Biochemist: The target is an integron-associated effector binding protein domain-containing protein.

Target sequence: MANYTIEEKDSFVVLGFGTELKSDYTDYMGINKEKADFWHAVNEDGRLDALKAVATNDYIFIVNEAVNNKMMHYAGVLTDETLPEATRVIQFPKGEYVVVKGEAPTAEELANTVTGIAFGQALQEATDYAYVGGPNAAVVMDQQNGQVYGEMWIPVIKK

Starting minibinder sequence: GKDLLEQAKELRDELREIKKNGTEEQLKEIKKAIPSFFDKGASAPSDEMKQVLLEIQDALREV

Predicted starting complex, target first:
């Protein structure tokens, strides 16, 4: 049985830079490479620093969202500010969320771990609820003693 | 690549086929794809996509 909670959240906005994930859902290596290349780029070219400069807290949001039937992946922060660059304002709805908490040695491992548990197990065990779309996020929250801590947030509706 | 709705329908149809005629190994393989597919998400999905997502989740909960 997966450790998860159902948590009610007010709506919030994540400001992010994004890229399209083009790999088929069965091509795990391709998807992971596209994500890794994107995060490397935003770390190196100042985009992540620009986001952090306007963030209201220290959380980093690793967001997936379908836009116009294309899979988008974002690096984002919680803020009500904007940036002049081509960013996306990602609206997370008020409502119930499946929440899976985790820790790992790196942010990438944390995100992969909590995403896998959330979609692969927790969502299937939460039979009173359904995911019917909407942005989802792995949220990197803290780093202490060589470990990264965070959560997966999936918006759900009661069936 | 394929659009997200097409990918959702393929996953649904494959899950249904494995449920009817599949092996434990086929089930294990397709379950590896579930986080990868759902991780892609869908913002403001069409009624058709919502229905396909519900059908995928129902199929998973039955197997």
């Amino acid at each position: 049985m997966a450790n998860y909670t159902i948590e009610e959240k007010d709506s919030f906005v994540v400001l992010g830079f994004g890229t399209e994930l083009k790999s088929d859902y069965t091509d795990y290596m391709g998807i992971n490479k596209e994500k890794a290349d994107f995060w490397h780029a935003v770390n190196e070219d100042g985009r992540l620093d620009a986001l952090k400069a306007v963030a209201t807290n220290d959380y980093i949001f690793i967001v997936n969202e379908a836009v116009n039937n294309k899979m988008m992946h974002y690096a984002g922060v919680l803020t009500d500010e904007t940036l002049p660059e081509a960013t996306r304002v990602i609206q997370f709805p008020k409502g119930e969320y499946v929440v899976v908490k985790g820790e790992a040695p790196t942010a990438e491992e944390l995100a992969n771990t909590v995403t896998g548990i959330a979609f692969g197990q927790a969502l299937q065990e939460a039979t009173d609820y359904a995911y019917v779309g909407g942005p989802n996020a792995a949220v990197v929250m803290d780093q202490q003693n060589g470990q990264v801590y965070g959560e997966m947030w999936i918006p759900v509706i009661k069936k | 690549g394929k659009d997200l709705l097409e990918q959702a329908k393929e996953l649904r149809d494959e899950l249904r086929e494995i449920k009817k005629n599949g092996t434990e190994e086929q089930l294990k393989e397709i379950k590896k794809a579930i986080p990868s597919f759902f991780d892609k998400g869908a913002s403001a999905p069409s009624d058709e996509m919502k229905q396909v997502l519900l059908e995928i989740q129902d199929a998973l909960r039955e197997v």

All the structures and changes in binding here are predictions, not measurements.

The first design is E14->V/L53->I/R61->D. Binder E14 grazes target Y25, and binder L53 rests on target V132. Binder R61 hydrogen-bonds to the target backbone at L123, A126 and Y129. Weaker or stronger?

Structural biologist: Weaker, by prediction, so the start remains our reference, the best design so far. No reliable pose emerges. Aspartate cannot replace arginine as a donor to backbone carbonyls, which may matter, but the three mutations cannot be separated.

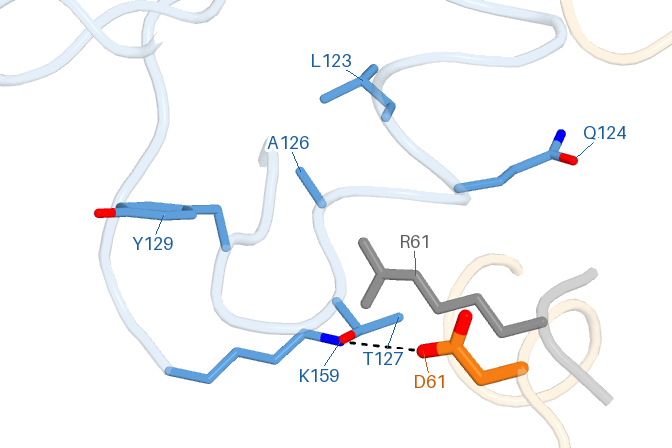
Binder R61->D near target L123, A126 and Y129, with the old side chain gray, the new one orange and target residues blue. Dashes in these pictures mark polar contacts in a single prediction; the description keeps to bonds found in a majority of the models.

Biochemist: Binder Q57, in helix 3, lies against target A130 and Y131 and hydrogen-bonds to the latter's backbone. After Q57->R, does the binder attach better?

Structural biologist: No, it is predicted to attach less well, and its placement is uncertain. The longer, charged arginine probably fits poorly where glutamine's neutral amide meets the backbone.

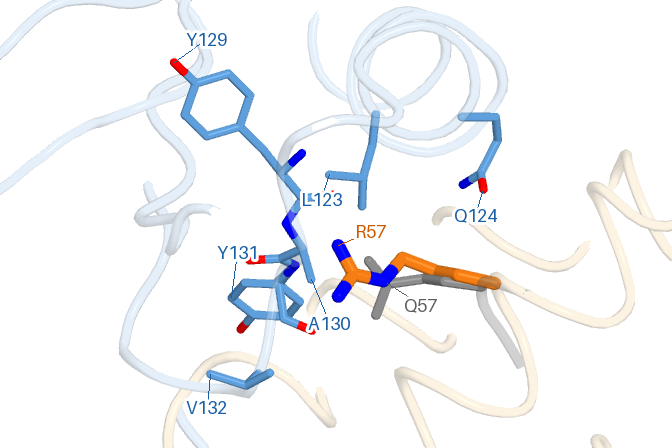
Binder Q57->R, overlaid on the earlier pose, near target A130, Y131 and V132.

Biochemist: E14->K/A42->E/Q57->R changes binder E14 and Q57 again, plus loop residue A42, which shares a backbone hydrogen bond with target G134. Can I order it without worrying about losing binding?

Structural biologist: No, predicted binding drops, with no dependable pose. Q57->R is unfavorable alone and may be enough to explain this, so its companions remain unjudged.

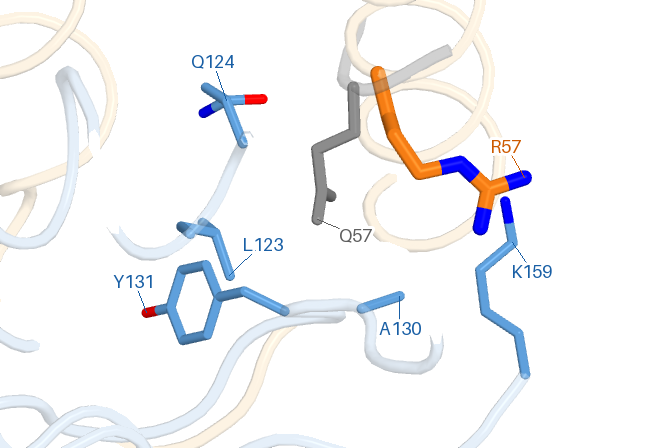
Binder Q57->R in the triple mutant, overlaid on the earlier pose, near target A130, Y131 and K159.

Biochemist: G1, at the binder's tip, has no lasting contact with the target. What is the impact of G1->W?

Structural biologist: Predicted binding strength is essentially unaffected, so glycine stays. Tryptophan reaches target K22, but a contact from a presumably mobile terminus may be worth little.

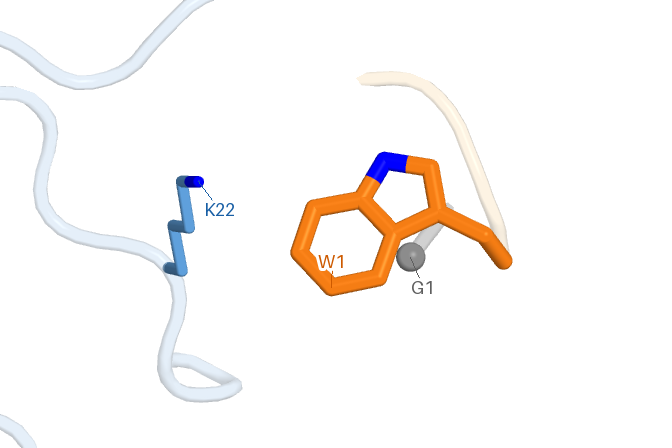
Binder G1->W near target K22, with the old binder overlaid on the new pose.

Biochemist: In helix 2, binder E29 brushes target Y28 and binder K32 leans on it. True or false: E29->Y/K32->V/Q57->Y, which also replaces the glutamine bonded to target Y131, would outperform the reference.

Structural biologist: False, it is predicted to underperform. Its new contacts are unresolved. Losing the glutamine is a plausible cause, though the changes beside target Y28 could contribute.

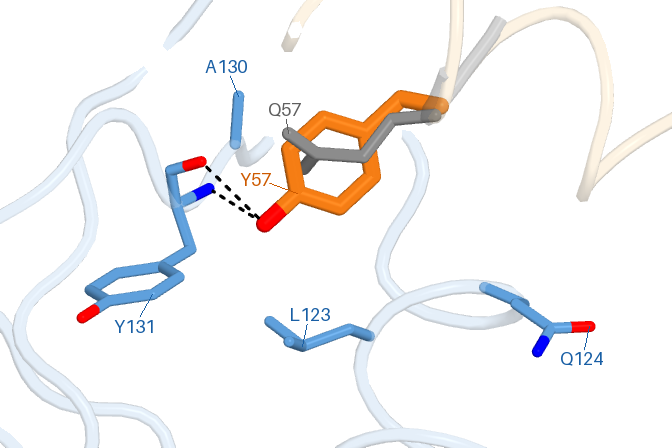
Binder Q57->Y near target L123, Q124, A130 and Y131.

Biochemist: Next is S36->L/L54->F/Q57->V. Binder S36 and Q57 hydrogen-bond to the target backbone at Y25 and Y131 respectively, and binder L54 touches target V132. Is it predicted to bind more strongly?

Structural biologist: No, it appears to bind more weakly, and the prediction settles on no clear pose. Leucine and valine cannot make those side-chain hydrogen bonds, a possible reason, although no mutation is isolated here.

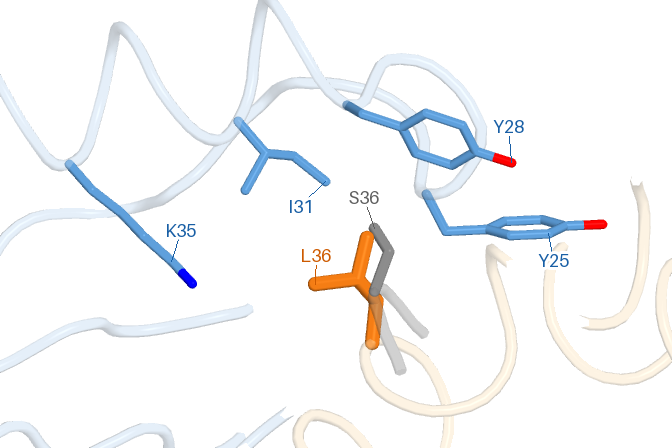
Binder S36->L, overlaid on the earlier pose, near target Y25, Y28, I31 and K35.

Biochemist: Binder D39, in helix 2, forms a salt bridge with target K35, hydrogen-bonds to target N64 and touches target T115. Weaker or stronger with D39->E?

Structural biologist: Much stronger in the prediction, and this becomes the reference. Glutamate keeps the salt bridge and lies against target N64, T115 and now F119. The hydrogen bonds to N64 go, as does one from binder F38 to target N136, while binder R61 gains one to the backbone of target Q124. The extra methylene probably lets the side chain pack better while still presenting its charge to the lysine.

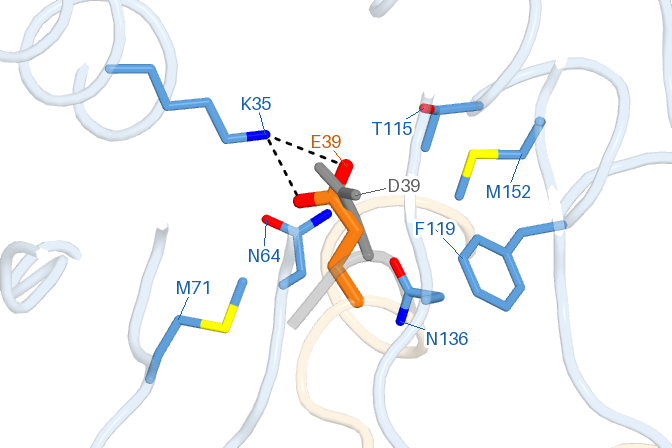
Binder D39->E near target K35, N64, T115 and F119.

Biochemist: Binder P45, in the loop before helix 3, only skims target V132 and G133. Does the binder attach better after P45->I?

Structural biologist: No, it is expected to attach less well. Isoleucine finds no stable contact, and nearby binder S43 loses its hold on target E65. The mutation may shift the loop while offering nothing in return.

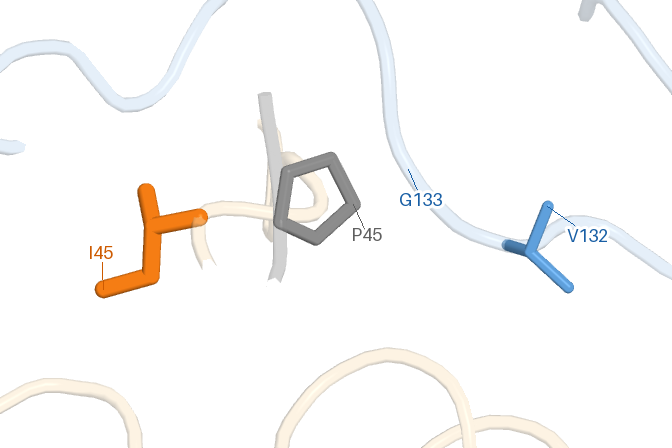
Binder P45->I near target V132 and G133.

Biochemist: Binder E39 now pairs with target K35 and lies against target N64, T115 and F119. Can I order E39->W without risking binding?

Structural biologist: No, predicted binding falls sharply. Tryptophan keeps only the contact with target N64, and binder S36 loses its hydrogen bond to target Y25. The ring cannot form a salt bridge, and its bulk probably disturbs the seating of helix 2.

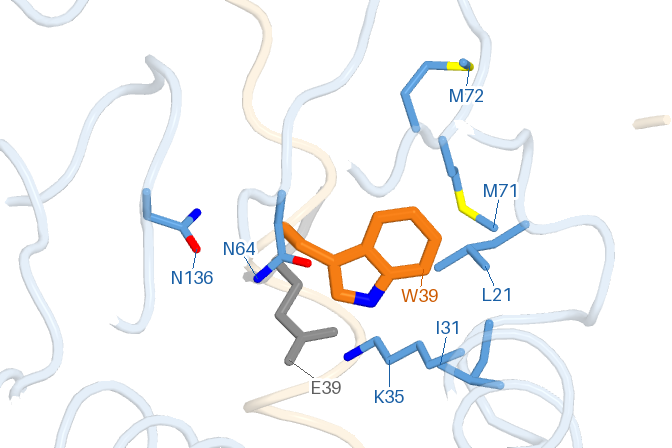
Binder E39->W near target K35, N64 and M71.

Biochemist: What is the impact of E39->H, replacing that same salt-bridging glutamate?

Structural biologist: Computed binding strength decreases, so glutamate stays. Histidine hydrogen-bonds to target K35 and N64 and touches target M71, but gives up target T115 and F119. Binder S36 again loses its hydrogen bond. Polar contacts alone seem a poor substitute for glutamate's charge and reach.

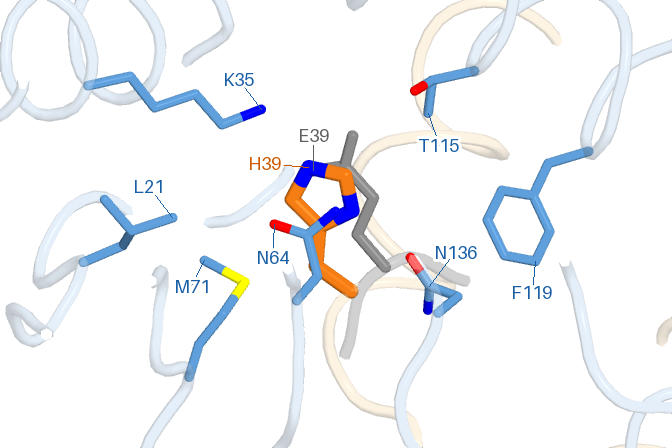
Binder E39->H near target K35, N64, M71 and F119.

Biochemist: Binder L4 contacts target N69, binder P45 skims target V132 and G133, and binder Q57 bonds to target Y131. True or false: L4->F/P45->Y/Q57->N would outperform the reference.

Structural biologist: False, it is predicted to underperform by a wide margin, with no trustworthy pose. Asparagine retains the amide but may be too short to reach the target backbone. Either new aromatic residue could also be responsible.

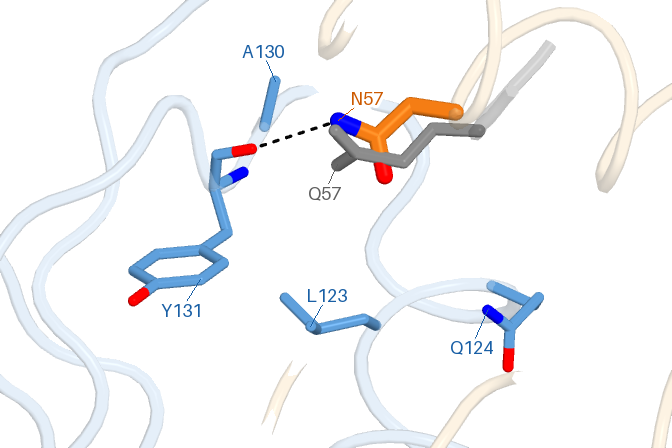
Binder Q57->N near target L123, Q124, A130 and Y131.

Biochemist: Binder P35, in helix 2, sits against target G116. Is P35->Y predicted to bind more strongly?

Structural biologist: Yes, predicted binding is stronger, and this becomes the reference, with E39 retained. Tyrosine covers target F119 and G120. Binder F38 gains contacts with target L123 and Y131, although binder A33 leaves target Y25 and binder R61 leaves target Q124. Glycine leaves the surface of the target helix open, which probably suits a flat ring.

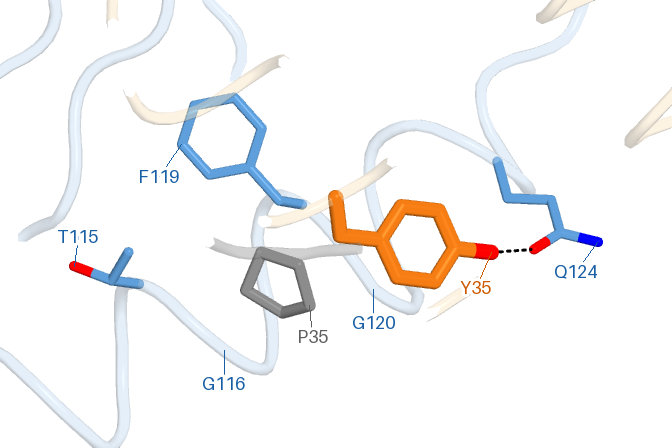
Binder P35->Y near target G116, F119 and G120.

Biochemist: Binder K40, also in helix 2, touches target Y25 and M71 and makes backbone hydrogen bonds with target E65 and A66. Weaker or stronger with K40->Y?

Structural biologist: Neither, by prediction, so the reference stands. Tyrosine lies against target L21, N64 and M71 and hydrogen-bonds to target K35, but the backbone bonds disappear. The gains and losses may cancel.

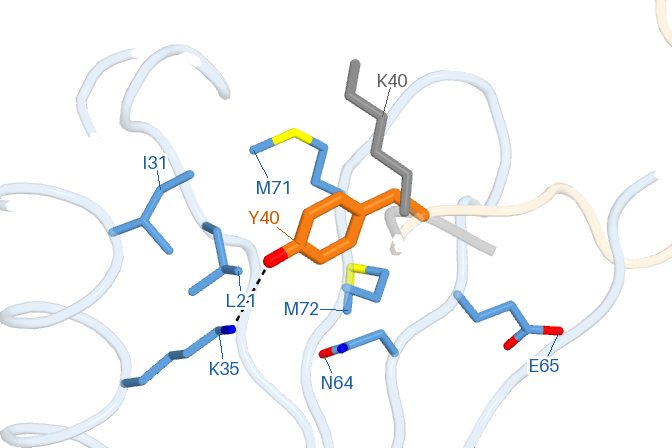
Binder K40->Y near target L21, K35, N64 and M71.

Biochemist: D3->T/K40->N/P45->D replaces that lysine and two binder loop residues: D3, which grazes target N69, and P45, at the edge of target V132 and G133. Does it attach better?

Structural biologist: Yes, it is predicted to attach better, and all three mutations enter the reference. Binder T3 rests on target N69, binder N40 hydrogen-bonds to target K35, and binder D45 just reaches target N68. Binder F38 loses its backbone bond to target Y131. Replacing a positive charge near target K35 with a hydrogen-bond acceptor could help, but no single mutation can take the credit.

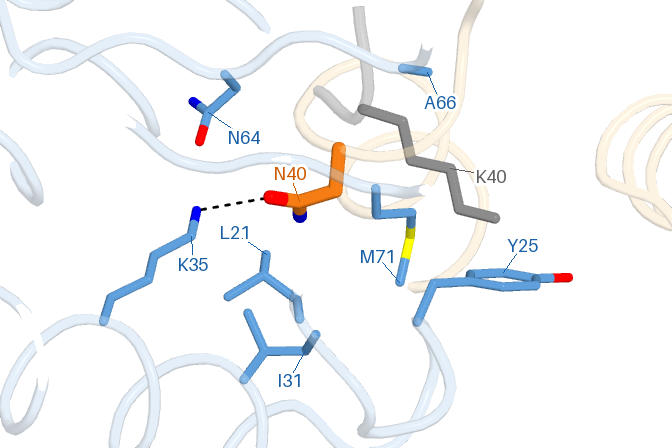
Binder K40->N near target Y25, K35, A66 and M71.

Biochemist: Binder Q7 touches target Y25, the backbone of binder A33 bonds to target Y28, and binder S43 rests on target A66. Can I order Q7->Y/A33->S/S43->Q without losing binding?

Structural biologist: Yes, binding is expected to hold steady, though the reference stays. Binder Y7 still touches target Y25, binder S33 adds a hydrogen bond to target Y28, and binder Q43 bonds to the target backbone at V67, N68 and N69. These additions bring no clear gain, perhaps because they only replace bonds to water.

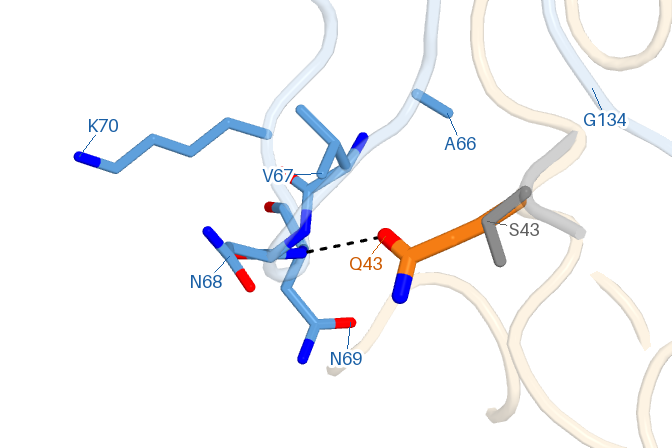
Binder S43->Q near target A66, V67, N68 and N69.

Biochemist: Binder K50, in helix 3, lies against target V132. What does K50->E do to binding strength?

Structural biologist: It is predicted to stay about the same, and lysine is kept. Glutamate touches the same valine, suggesting that this contact uses the side chain's carbon stem, whichever charge it carries.

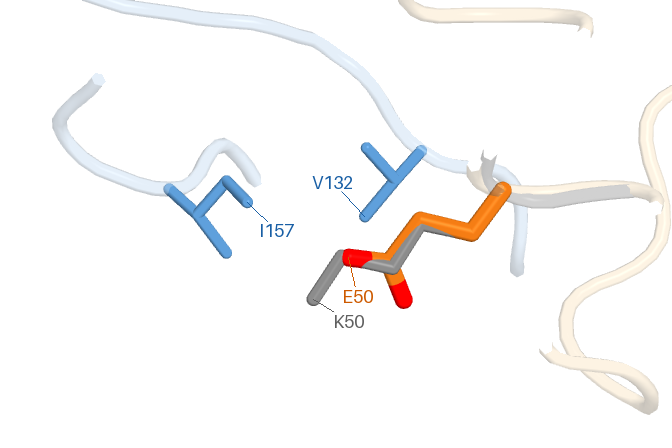
Binder K50->E near target V132 and I157.

Biochemist: Binder Q7, in helix 1, rests on target Y25. True or false: Q7->E would outperform the reference.

Structural biologist: False, the two are predicted to tie, so glutamine stays. Glutamate keeps the contact with target Y25, and the like charge of nearby target D24 carries no evident net cost.

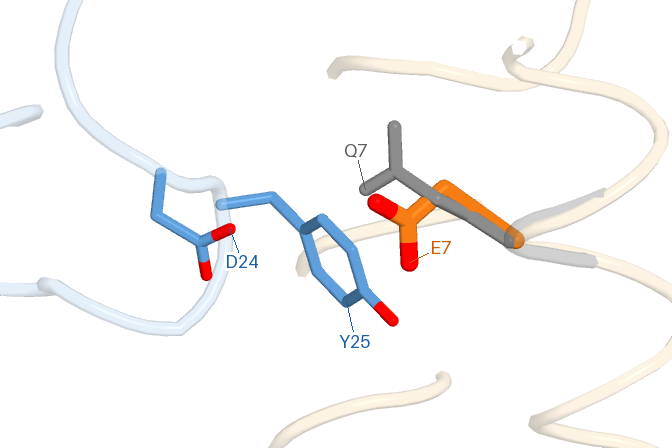
Binder Q7->E near target D24 and Y25.

Biochemist: Which design ranks best overall?

Structural biologist: The one carrying D3->T/P35->Y/D39->E/K40->N/P45->D. It is predicted to bind far better than the start, with a confidently modelled interface.

Its sequence: GKTLLEQAKELRDELREIKKNGTEEQLKEIKKAIYSFFENGASADSDEMKQVLLEIQDALREV

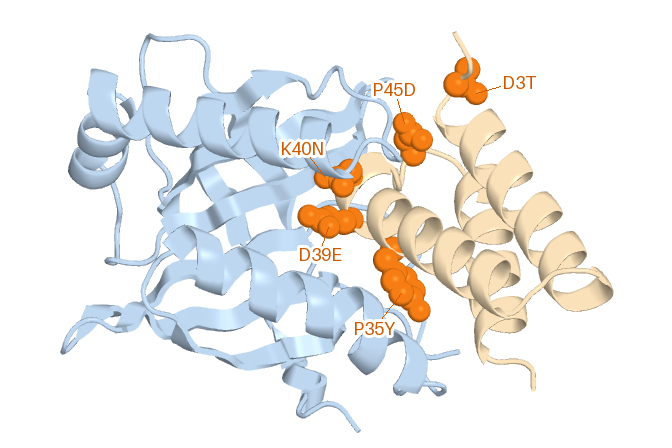
The whole final complex, with the target pale blue, the binder pale orange and side chains that differ from the start as orange spheres.

Biochemist: What does this target want from a binder?

Structural biologist: The predictions favor an interface centered on binder helix 2. Position 39 does best with glutamate, which reaches both target K35 and F119; aspartate, histidine and tryptophan all fall short. Position 35 prefers tyrosine to proline over target F119 and G120. Threonine at 3, asparagine at 40 and aspartate at 45 are favored as a set.

On helix 3, the predictions favor keeping binder Q57 against the backbone of target Y131. Every design replacing it ranks lower, although only arginine is tried alone. Binder S36 and R61 also bond to the target backbone, and binder L53 and L54 cover target V132. These look worth keeping, on evidence from combined mutations only. Binder F37 and F38 supply aromatic contacts, but are never varied.

The substitutions tried at binder positions 1, 7, 33, 43 and 50 make little predicted difference, even when they add contacts. The predictions argue against isoleucine at 45, against giving up the negative charge at 39, and against replacing the polar side chains that already meet the target backbone.